Mutating a minibinder against cyclic pyranopterin monophosphate synthase

The target was bacterial cyclic pyranopterin monophosphate synthase: MVDVTSKSESDRRAVARGRVMVNPSTLAMVRDQLSGADTTLRKGDVLGVARLAGILAAKRTADLIPLCHPLPISGVQVSLCPEGDESIVIEASVRTVSRTGVEMEALTAVSVAALTVYDMCKSVDRDMRIMDIHLVEKHGGSHGDAQASRSEL

The starting design was a 93-residue minibinder: GFDYEDENLSFEELEDRMVDLLIEALSDEDFGEEDEDMAIDVFARLVSKANDQQLNEFIYFFKYLYEKSRENGEDRFFEFLAKVLVPGFVASQ

Here is the predicted structure of the unmutated complex.
């Protein structure tokens, strides 16, 4: 029963996803910026800024979410991709070695990246909606790492 | 993680370290000359390894932070820009 009273540290990973719905004209501006067109939104301006804001936010999750403790984050990846005519899909992957998972860190990264897109585009798009923020996958903890799930730890 | 002296750090490790240093500089914690020297080195190395897209992301991120700092009357980012980002860019040349 000793093992029931505490969990060992393990590799933990979580992936979250979300979406910013934008007017087609706004998305066209974002796509034009990615293609190198000279616009009010320079190449990499919106998506690159939101990516870095998301990484920063994952590291600040304990300051934002009550009762979340700081975790030693070993990796954060954030991506933002236009999809279709009216959305930007945001995905964040966070990793740590800890006793607790990083689900909140991944969700926070997506949320703040989405808020950053909103903030940067609000002068040209008043109808944006942030939606569909959810956890896509998690690894470690009660399932163990990938090795643990194969060997039944 | 303050192993900024490791010459083998990847761009991603330098990026992660740079974000950590930015958080520290913008907080209420003391950010002294030793921290500034470390941040200058990390940023110079980051600029040296960056491709055009990666560098653009940081430039526009710092521009975004600059505009927010102006709106809010924040002095800490202006100090970080002057003491770290400008010297680090110069050192990367």
């Amino acid at each position: 029963m000793v093992d029931v009273t505490s969990k060992s540290e393990s590799d933990r990973r979580a992936v979250a996803r979300g979406r910013v719905m934008v007017n087609p004209s706004t998305l066209a501006m974002v796509r034009d910026q990615l293609s190198g067109a000279d616009t009010t939104l320079r190449k990499g301006d919106v998506l690159g800024v939101a990516r870095l804001a998301g990484i920063l936010a994952a590291k600040r999750t304990a300051d934002l979410i009550p009762l979340c403790h700081p975790l030693p984050i070993s990796g954060v990846q954030v991506s933002l991709c236009p999809e279709g005519d009216e959305s930007i899909v945001i995905e964040a992957s966070v990793r740590t070695v800890s006793r607790t998972g990083v689900e909140m860190e991944a969700l926070t990264a997506v949320s703040v990246a989405a808020l950053t897109v909103y903030d940067m585009c609000k002068s040209v798009d008043r109808d944006m909606r942030i939606m569909d923020i959810h956890l896509v996958e998690k690894h470690g903890g009660s399932h163990g790492d990938a090795q643990a799930s194969r060997s039944e730890l | 993680g303050f192993d900024y002296e490791d010459e083998n750090l990847s761009f991603e490790e330098l990026e992660d370290r740079m974000v950590d240093l930015l958080i520290e500089a913008l907080s209420d914690e003391d950010f002294g000359e030793e921290d500034e020297d470390m941040a200058i080195d990390v940023f110079a190395r980051l600029v040296s390894k960056a491709n055009d897209q990666q560098l653009n992301e940081f430039i526009y991120f710092f521009k975004y932070l600059y505009e927010k700092s102006r709106e809010n009357g924040e002095d800490r980012f202006f100090e970080f820009l002057a003491k770290v980002l400008v010297p680090g860019f110069v050192a990367s040349q």

The site was mostly helical. The target's Val49, Leu52, Ala53 and Leu56 formed a hydrophobic patch, with Thr116 and Met120 nearby and the charged Asp45, Arg51, Lys59, Arg60 and Asp119 around it. The binder met this surface with its first and third helices.

Every structure and binding outcome here was computed, not measured. Each variant was made from the best design so far, called the baseline.

The first variant put alanine in place of both Phe61 and Tyr64 in the binder's third helix. Phe61 had rested on the target's Val49, Leu52 and Ala53, while Tyr64 had touched its Val49, Thr116 and Met120 and hydrogen-bonded to its Asp119. Predicted affinity was greatly diminished versus the baseline. The binder could no longer be placed reliably on the target, suggesting that one or both rings anchored it.

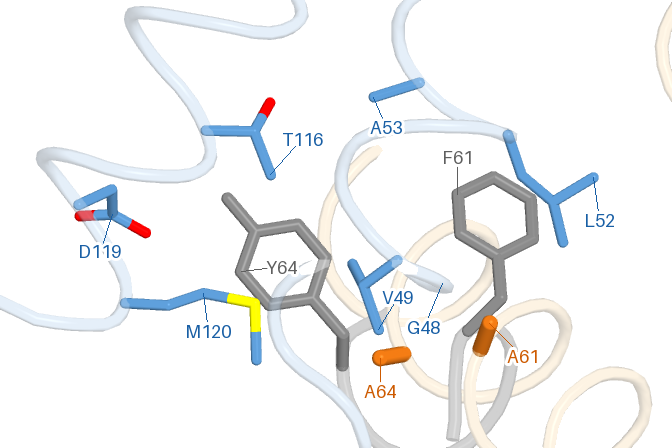
Alanine in place of Phe61 and Tyr64 near target Val49, Leu52 and Asp119, with old side chains gray, new ones orange and target residues blue. Dashes in these pictures mark polar contacts in a single prediction; some don't hold up in repeat predictions, and the text doesn't count them.

Next came leucine in place of the binder's Phe61, the ring over the hydrophobic patch. With this mutation, predicted binding fell sharply. Leucine reached only the target's Leu52, and the binder's Tyr64 lost touch with target Thr116. The smaller side chain probably covered too little of the patch.

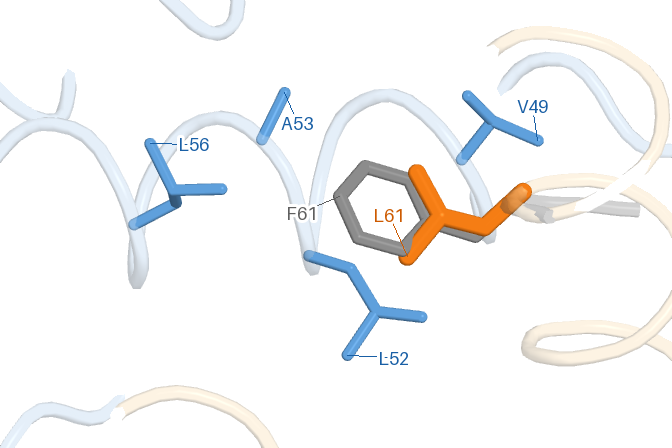
Leucine in place of Phe61, near target Val49, Leu52 and Ala53.

In the binder's first helix, glutamate went in place of Asp16 and glutamine in place of Asp20. Both aspartates had formed salt bridges with the target's Lys59. Relative to the baseline, the modelled interaction was much weaker. Glu16 kept its bridge and reached target Gly75 and the backbone of Val76, but Gln20 only grazed the lysine. Losing the charge at position 20 may have outweighed the new contacts, though neither mutation was tested alone.

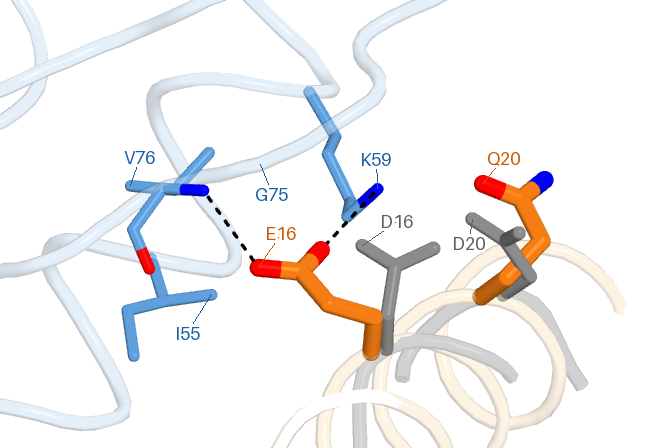
Glutamate in place of Asp16 and glutamine in place of Asp20, near target Lys59, Gly75 and Val76.

Another variant combined methionine in place of the binder's Leu22, which had just brushed target Leu56, with alanine in place of Tyr64, the partner of target Asp119. In predicted binding, it was far inferior to the baseline. No dependable bound arrangement emerged. Removing the tyrosine was the likelier cause, although the methionine could have contributed.

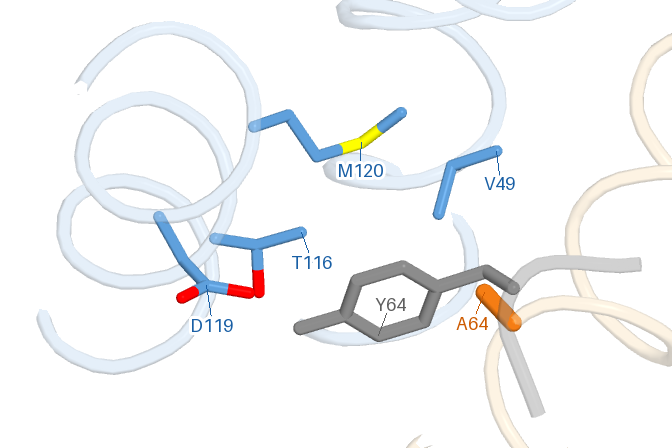
Alanine in place of Tyr64, near target Val49, Thr116, Asp119 and Met120.

Phenylalanine in place of the binder's Tyr64 removed only the hydroxyl that had bonded to target Asp119. Our model suggested that this severely hindered recognition of the target. The ring still met target Val49 but no longer Thr116 or Met120, so the hydrogen bond probably helped seat the whole side chain.

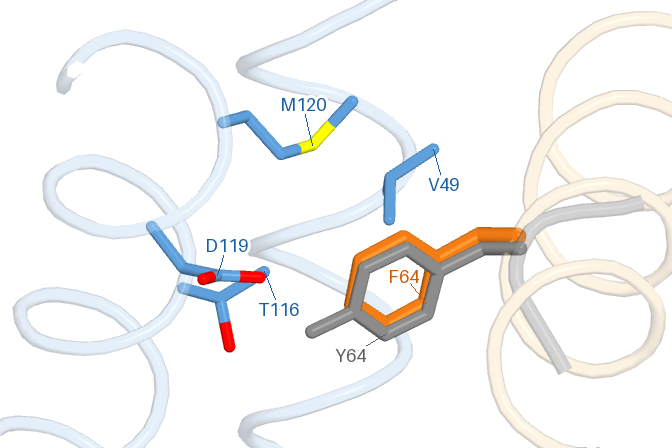
Phenylalanine in place of Tyr64, near target Val49, Thr116, Asp119 and Met120.

Methionine in place of the binder's Phe61 put a flexible chain where the ring had covered target Val49, Leu52 and Ala53. So here was the deal: this variant was predicted to bind far worse. Methionine touched the same residues, yet the binder's Tyr64 again lost target Thr116. Together with the leucine result, this suggested that the ring's flat, rigid shape mattered, perhaps partly by supporting the tyrosine.

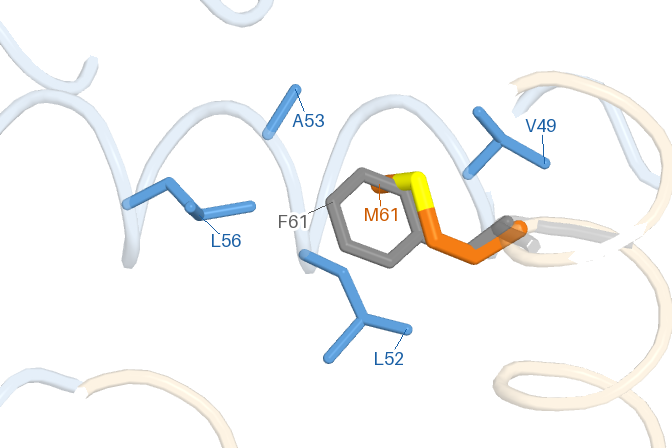
Methionine in place of Phe61, near target Val49, Leu52 and Ala53.

Glutamate in place of the binder's Arg17 reversed a charge on the first helix, at a position with no lasting target contact. Computed affinity improved over the baseline, and the mutation was carried forward. Glu17 made no lasting contact either, so contacts did not explain the gain. A more negative helix may have suited the target's positive Lys59 and Arg60 from a distance.

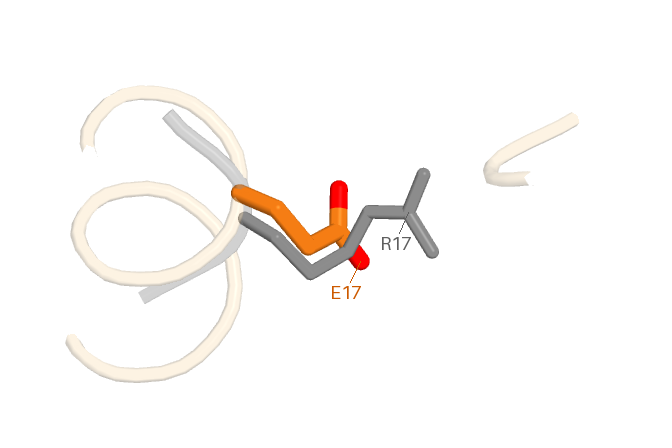
Glutamate in place of Arg17, with no target residue near enough to draw.

On the binder's third helix, threonine went in place of Glu57 and tryptophan in place of Phe58. Glu57 had touched target Gly48 and bridged to Arg51, but also lay near the target's negative Asp45. Phe58 had leaned on target Leu52. With both mutations in place, predicted binding rose, and this became the baseline. Thr57 hydrogen-bonded to target Asp45 and fitted against Gly48 and Leu52, while Trp58 stayed on that leucine. Trading repulsion for a hydrogen bond plausibly repaid the lost salt bridge, though the larger ring may also have helped.

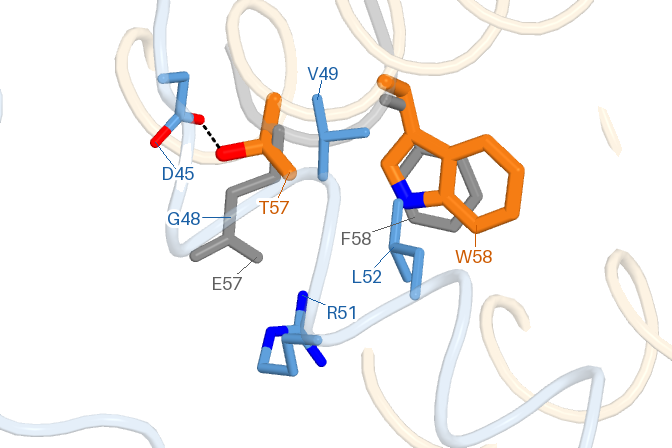
Threonine in place of Glu57 and tryptophan in place of Phe58, near target Asp45, Arg51 and Leu52.

Threonine in place of the binder's Asp20 was then paired with glutamate in place of Ile23. The aspartate had bridged to target Lys59, and the isoleucine had lain against target Leu56, Lys59 and Arg60. The modelled interaction was neither clearly stronger nor weaker, so the baseline stayed. Thr20 hydrogen-bonded to the lysine, Glu23 kept the isoleucine's contacts while approaching the target's negative Asp63, and the binder's Leu26 reached target Leu56. Gains and losses may have cancelled.

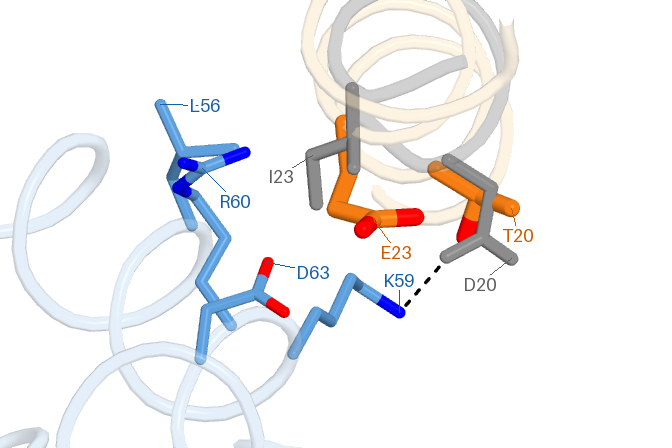
Threonine in place of Asp20 and glutamate in place of Ile23, near target Lys59, Arg60 and Asp63.

The next variant had asparagine in place of the binder's Gln53, which had skimmed target Asp45, and phenylalanine in place of Tyr60, which had rested on the target's loop at Gly44 and Asp45. In expected binding it was on par with the baseline, and it was not kept. Asn53 made no stable contact, while Phe60 held the loop and added target Arg42. This tyrosine's hydroxyl seemed dispensable, unlike that of Tyr64.

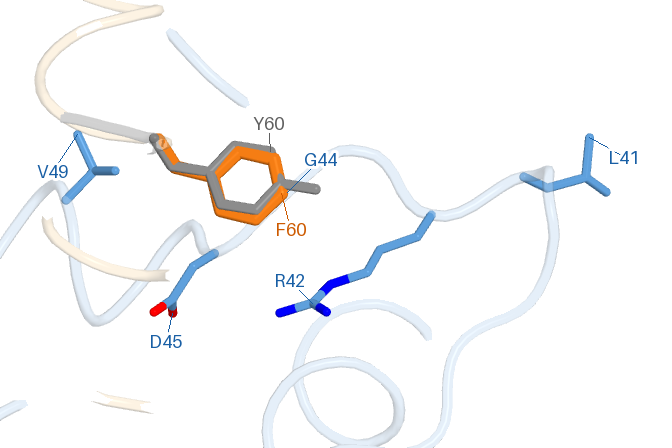
Phenylalanine in place of Tyr60, near target Arg42, Gly44 and Asp45.

Tyrosine in place of the binder's Asp20 and glutamate in place of Thr57 changed the partners of target Lys59 and Asp45, respectively. Our model suggested that the pair greatly hindered recognition. Tyr20 found no steady partner, and Glu57 regained its bridge to target Arg51 along with its closeness to Asp45. Both the lost lysine pairing and the restored repulsion probably hurt.

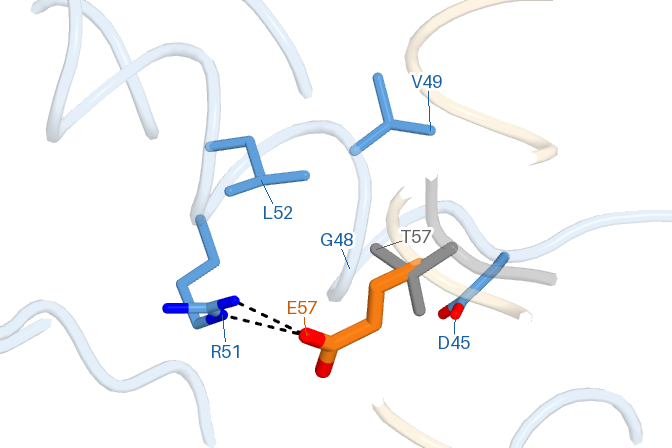
Glutamate in place of Thr57, near target Asp45, Gly48 and Arg51.

At the same binder positions, facing target Lys59 and Asp45, asparagine went in place of Asp20 and valine in place of Thr57. The upshot was that this variant was predicted to bind worse. Asn20 offered the lysine a hydrogen bond instead of a salt bridge, and Val57 kept threonine's packing without its bond to Asp45. Both mutations roughly preserved shape, which pointed to lost polar interactions at one or both positions.

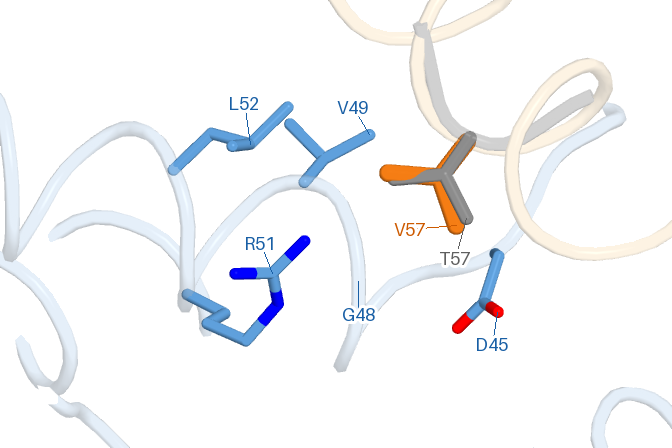
Valine in place of Thr57, near target Asp45, Gly48 and Leu52.

Histidine in place of the binder's Gln53 came with glutamine in place of Thr57. The old residues had respectively grazed and hydrogen-bonded to target Asp45. Predicted affinity diminished versus the baseline. His53 remained marginal, while Gln57 bonded to target Arg51 and gave up Asp45 and Leu52. The binder's Asp20 also lost its packing against target Lys59. Glutamine may have been too long for threonine's niche, though its effect was not isolated.

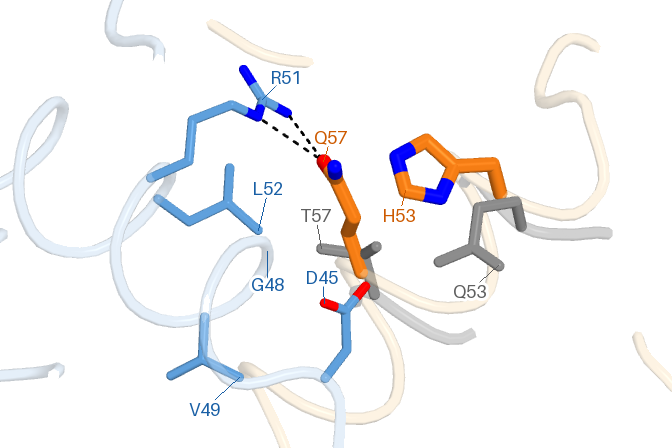
Histidine in place of Gln53 and glutamine in place of Thr57, near target Asp45, Arg51 and Leu52.

Phenylalanine in place of the binder's Tyr60, on the target's loop, was next combined with tryptophan in place of Tyr64, beside target Asp119 and Met120. With these in place, computed binding fell. Phe60 kept the loop contacts and added target Leu41. Trp64 still bonded to target Asp119 and touched Val49 and Thr116, but gained Ala53 and lost Met120. Since Phe60 had been tolerated in an earlier pair, the bulkier tryptophan was the likelier cause.

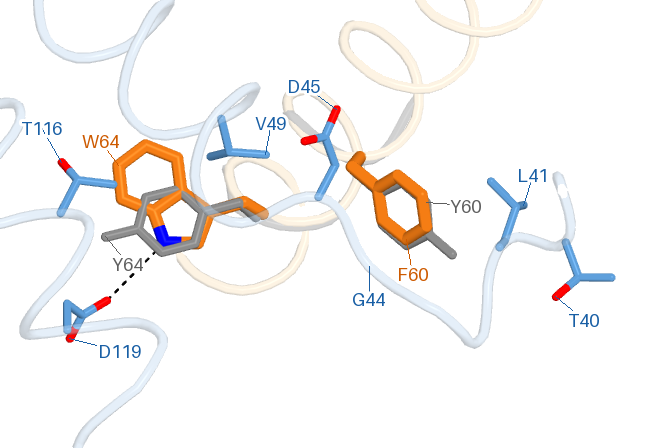
Phenylalanine in place of Tyr60 and tryptophan in place of Tyr64, near target Asp45, Val49 and Asp119.

Threonine in place of the binder's Asp20, a salt-bridge partner of target Lys59, was then tried alone. Relative to the baseline, the predicted interaction was far weaker. Thr20 scarcely reached the lysine. Its earlier companion, Glu23, had apparently compensated, perhaps by supplying another negative charge near target Lys59 and Arg60. That fitted the other variants at position 20, all of which had lost the acid without a nearby replacement and fared worse.

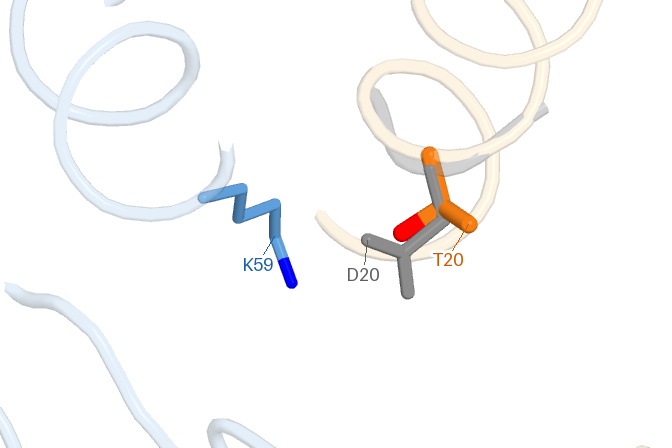
Threonine in place of Asp20, near target Lys59.

Leucine in place of the binder's Phe62 altered a third-helix residue with no regular target contact. In modelled binding, the variant was on par with the baseline, which was left unchanged. Leu62 also stayed out of the interface, probably explaining why this swap mattered so much less than at position 61.

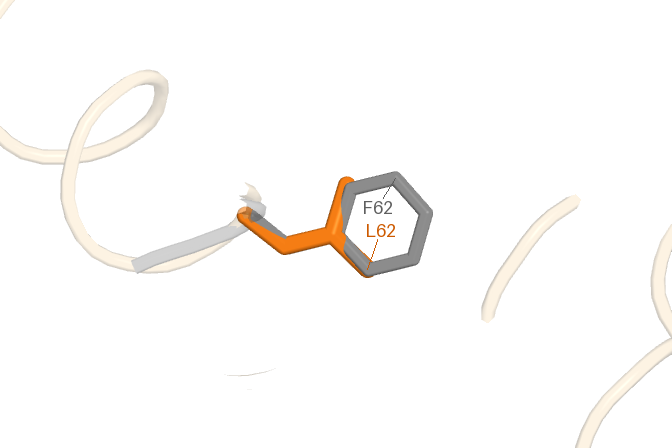
Leucine in place of Phe62, with no target residue near enough to draw.

Lysine in place of the binder's Glu24 reversed another first-helix charge that had no steady partner on the target. Our model suggested little effect on recognition, and the mutation was dropped. Lys24 found no partner either. Net charge alone therefore seemed an incomplete explanation for the gain at position 17.

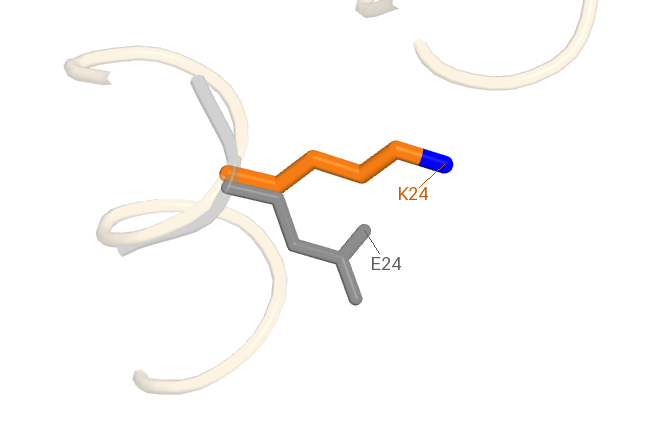
Lysine in place of Glu24, with no target residue near enough to draw.

Leucine in place of the binder's Ile23 moved a branch in the side chain lying against target Leu56, Lys59 and Arg60. The verdict was that it was expected to bind worse. Leu23 lost target Leu56, and the binder's Asp20 no longer nestled against Lys59, although its Tyr60 gained a hydrogen bond to the backbone of target Gly44. Reaching Leu56, as both isoleucine and glutamate had, probably mattered.

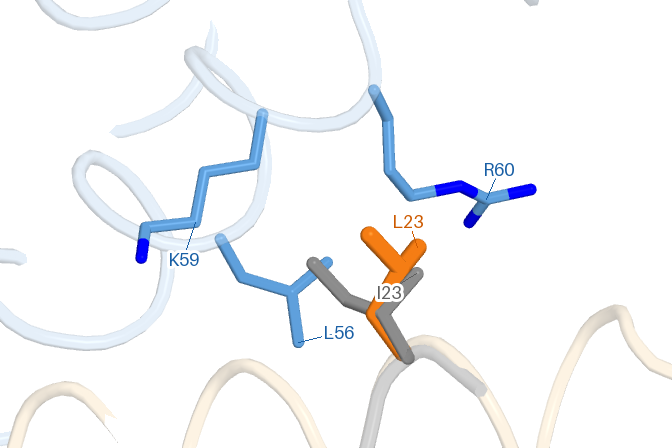
Leucine in place of Ile23, near target Leu56, Lys59 and Arg60.

The best design overall carried glutamate in place of Arg17, threonine in place of Glu57 and tryptophan in place of Phe58. It was predicted to bind better than the starting design, with a confidently modelled interface.

Its sequence was: GFDYEDENLSFEELEDEMVDLLIEALSDEDFGEEDEDMAIDVFARLVSKANDQQLNTWIYFFKYLYEKSRENGEDRFFEFLAKVLVPGFVASQ

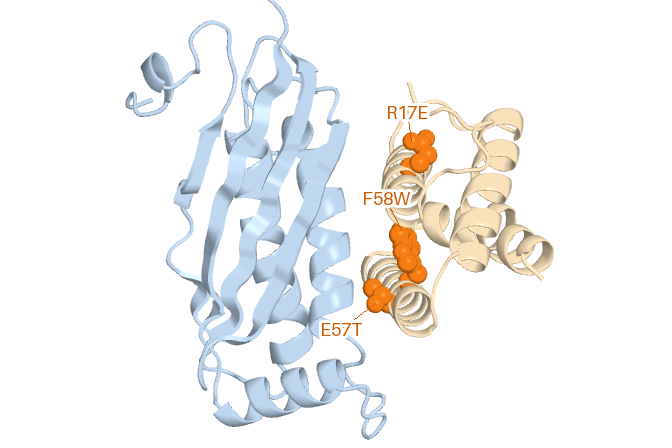
The final complex, with the target pale blue, the binder pale orange and the mutated side chains as orange spheres.

For this target, the predictions favored an aromatic core on the binder's third helix: phenylalanine at 61 over target Val49 and Leu52, and tyrosine at 64 bonding to target Asp119. Beside these, they preferred a short, polar threonine at 57 facing target Asp45, introduced together with tryptophan at 58 on target Leu52. Either tyrosine or phenylalanine seemed acceptable at 60.

On the first helix, they favored aspartate at 20 against target Lys59, isoleucine at 23 reaching target Leu56 and, for unclear reasons, glutamate at 17. The binder's Glu15, Asp16 and Lys68 completed the rim with salt bridges to target Arg51, Lys59 and Asp119, respectively, though none was tested alone. The predictions argued against trading the ring at 61 for a nonaromatic chain, removing the hydroxyl at 64, putting leucine at 23, or dropping the acid at 20 without a nearby replacement. More tentatively, they also disfavored a bulkier ring at 64 and a long or purely hydrophobic side chain at 57.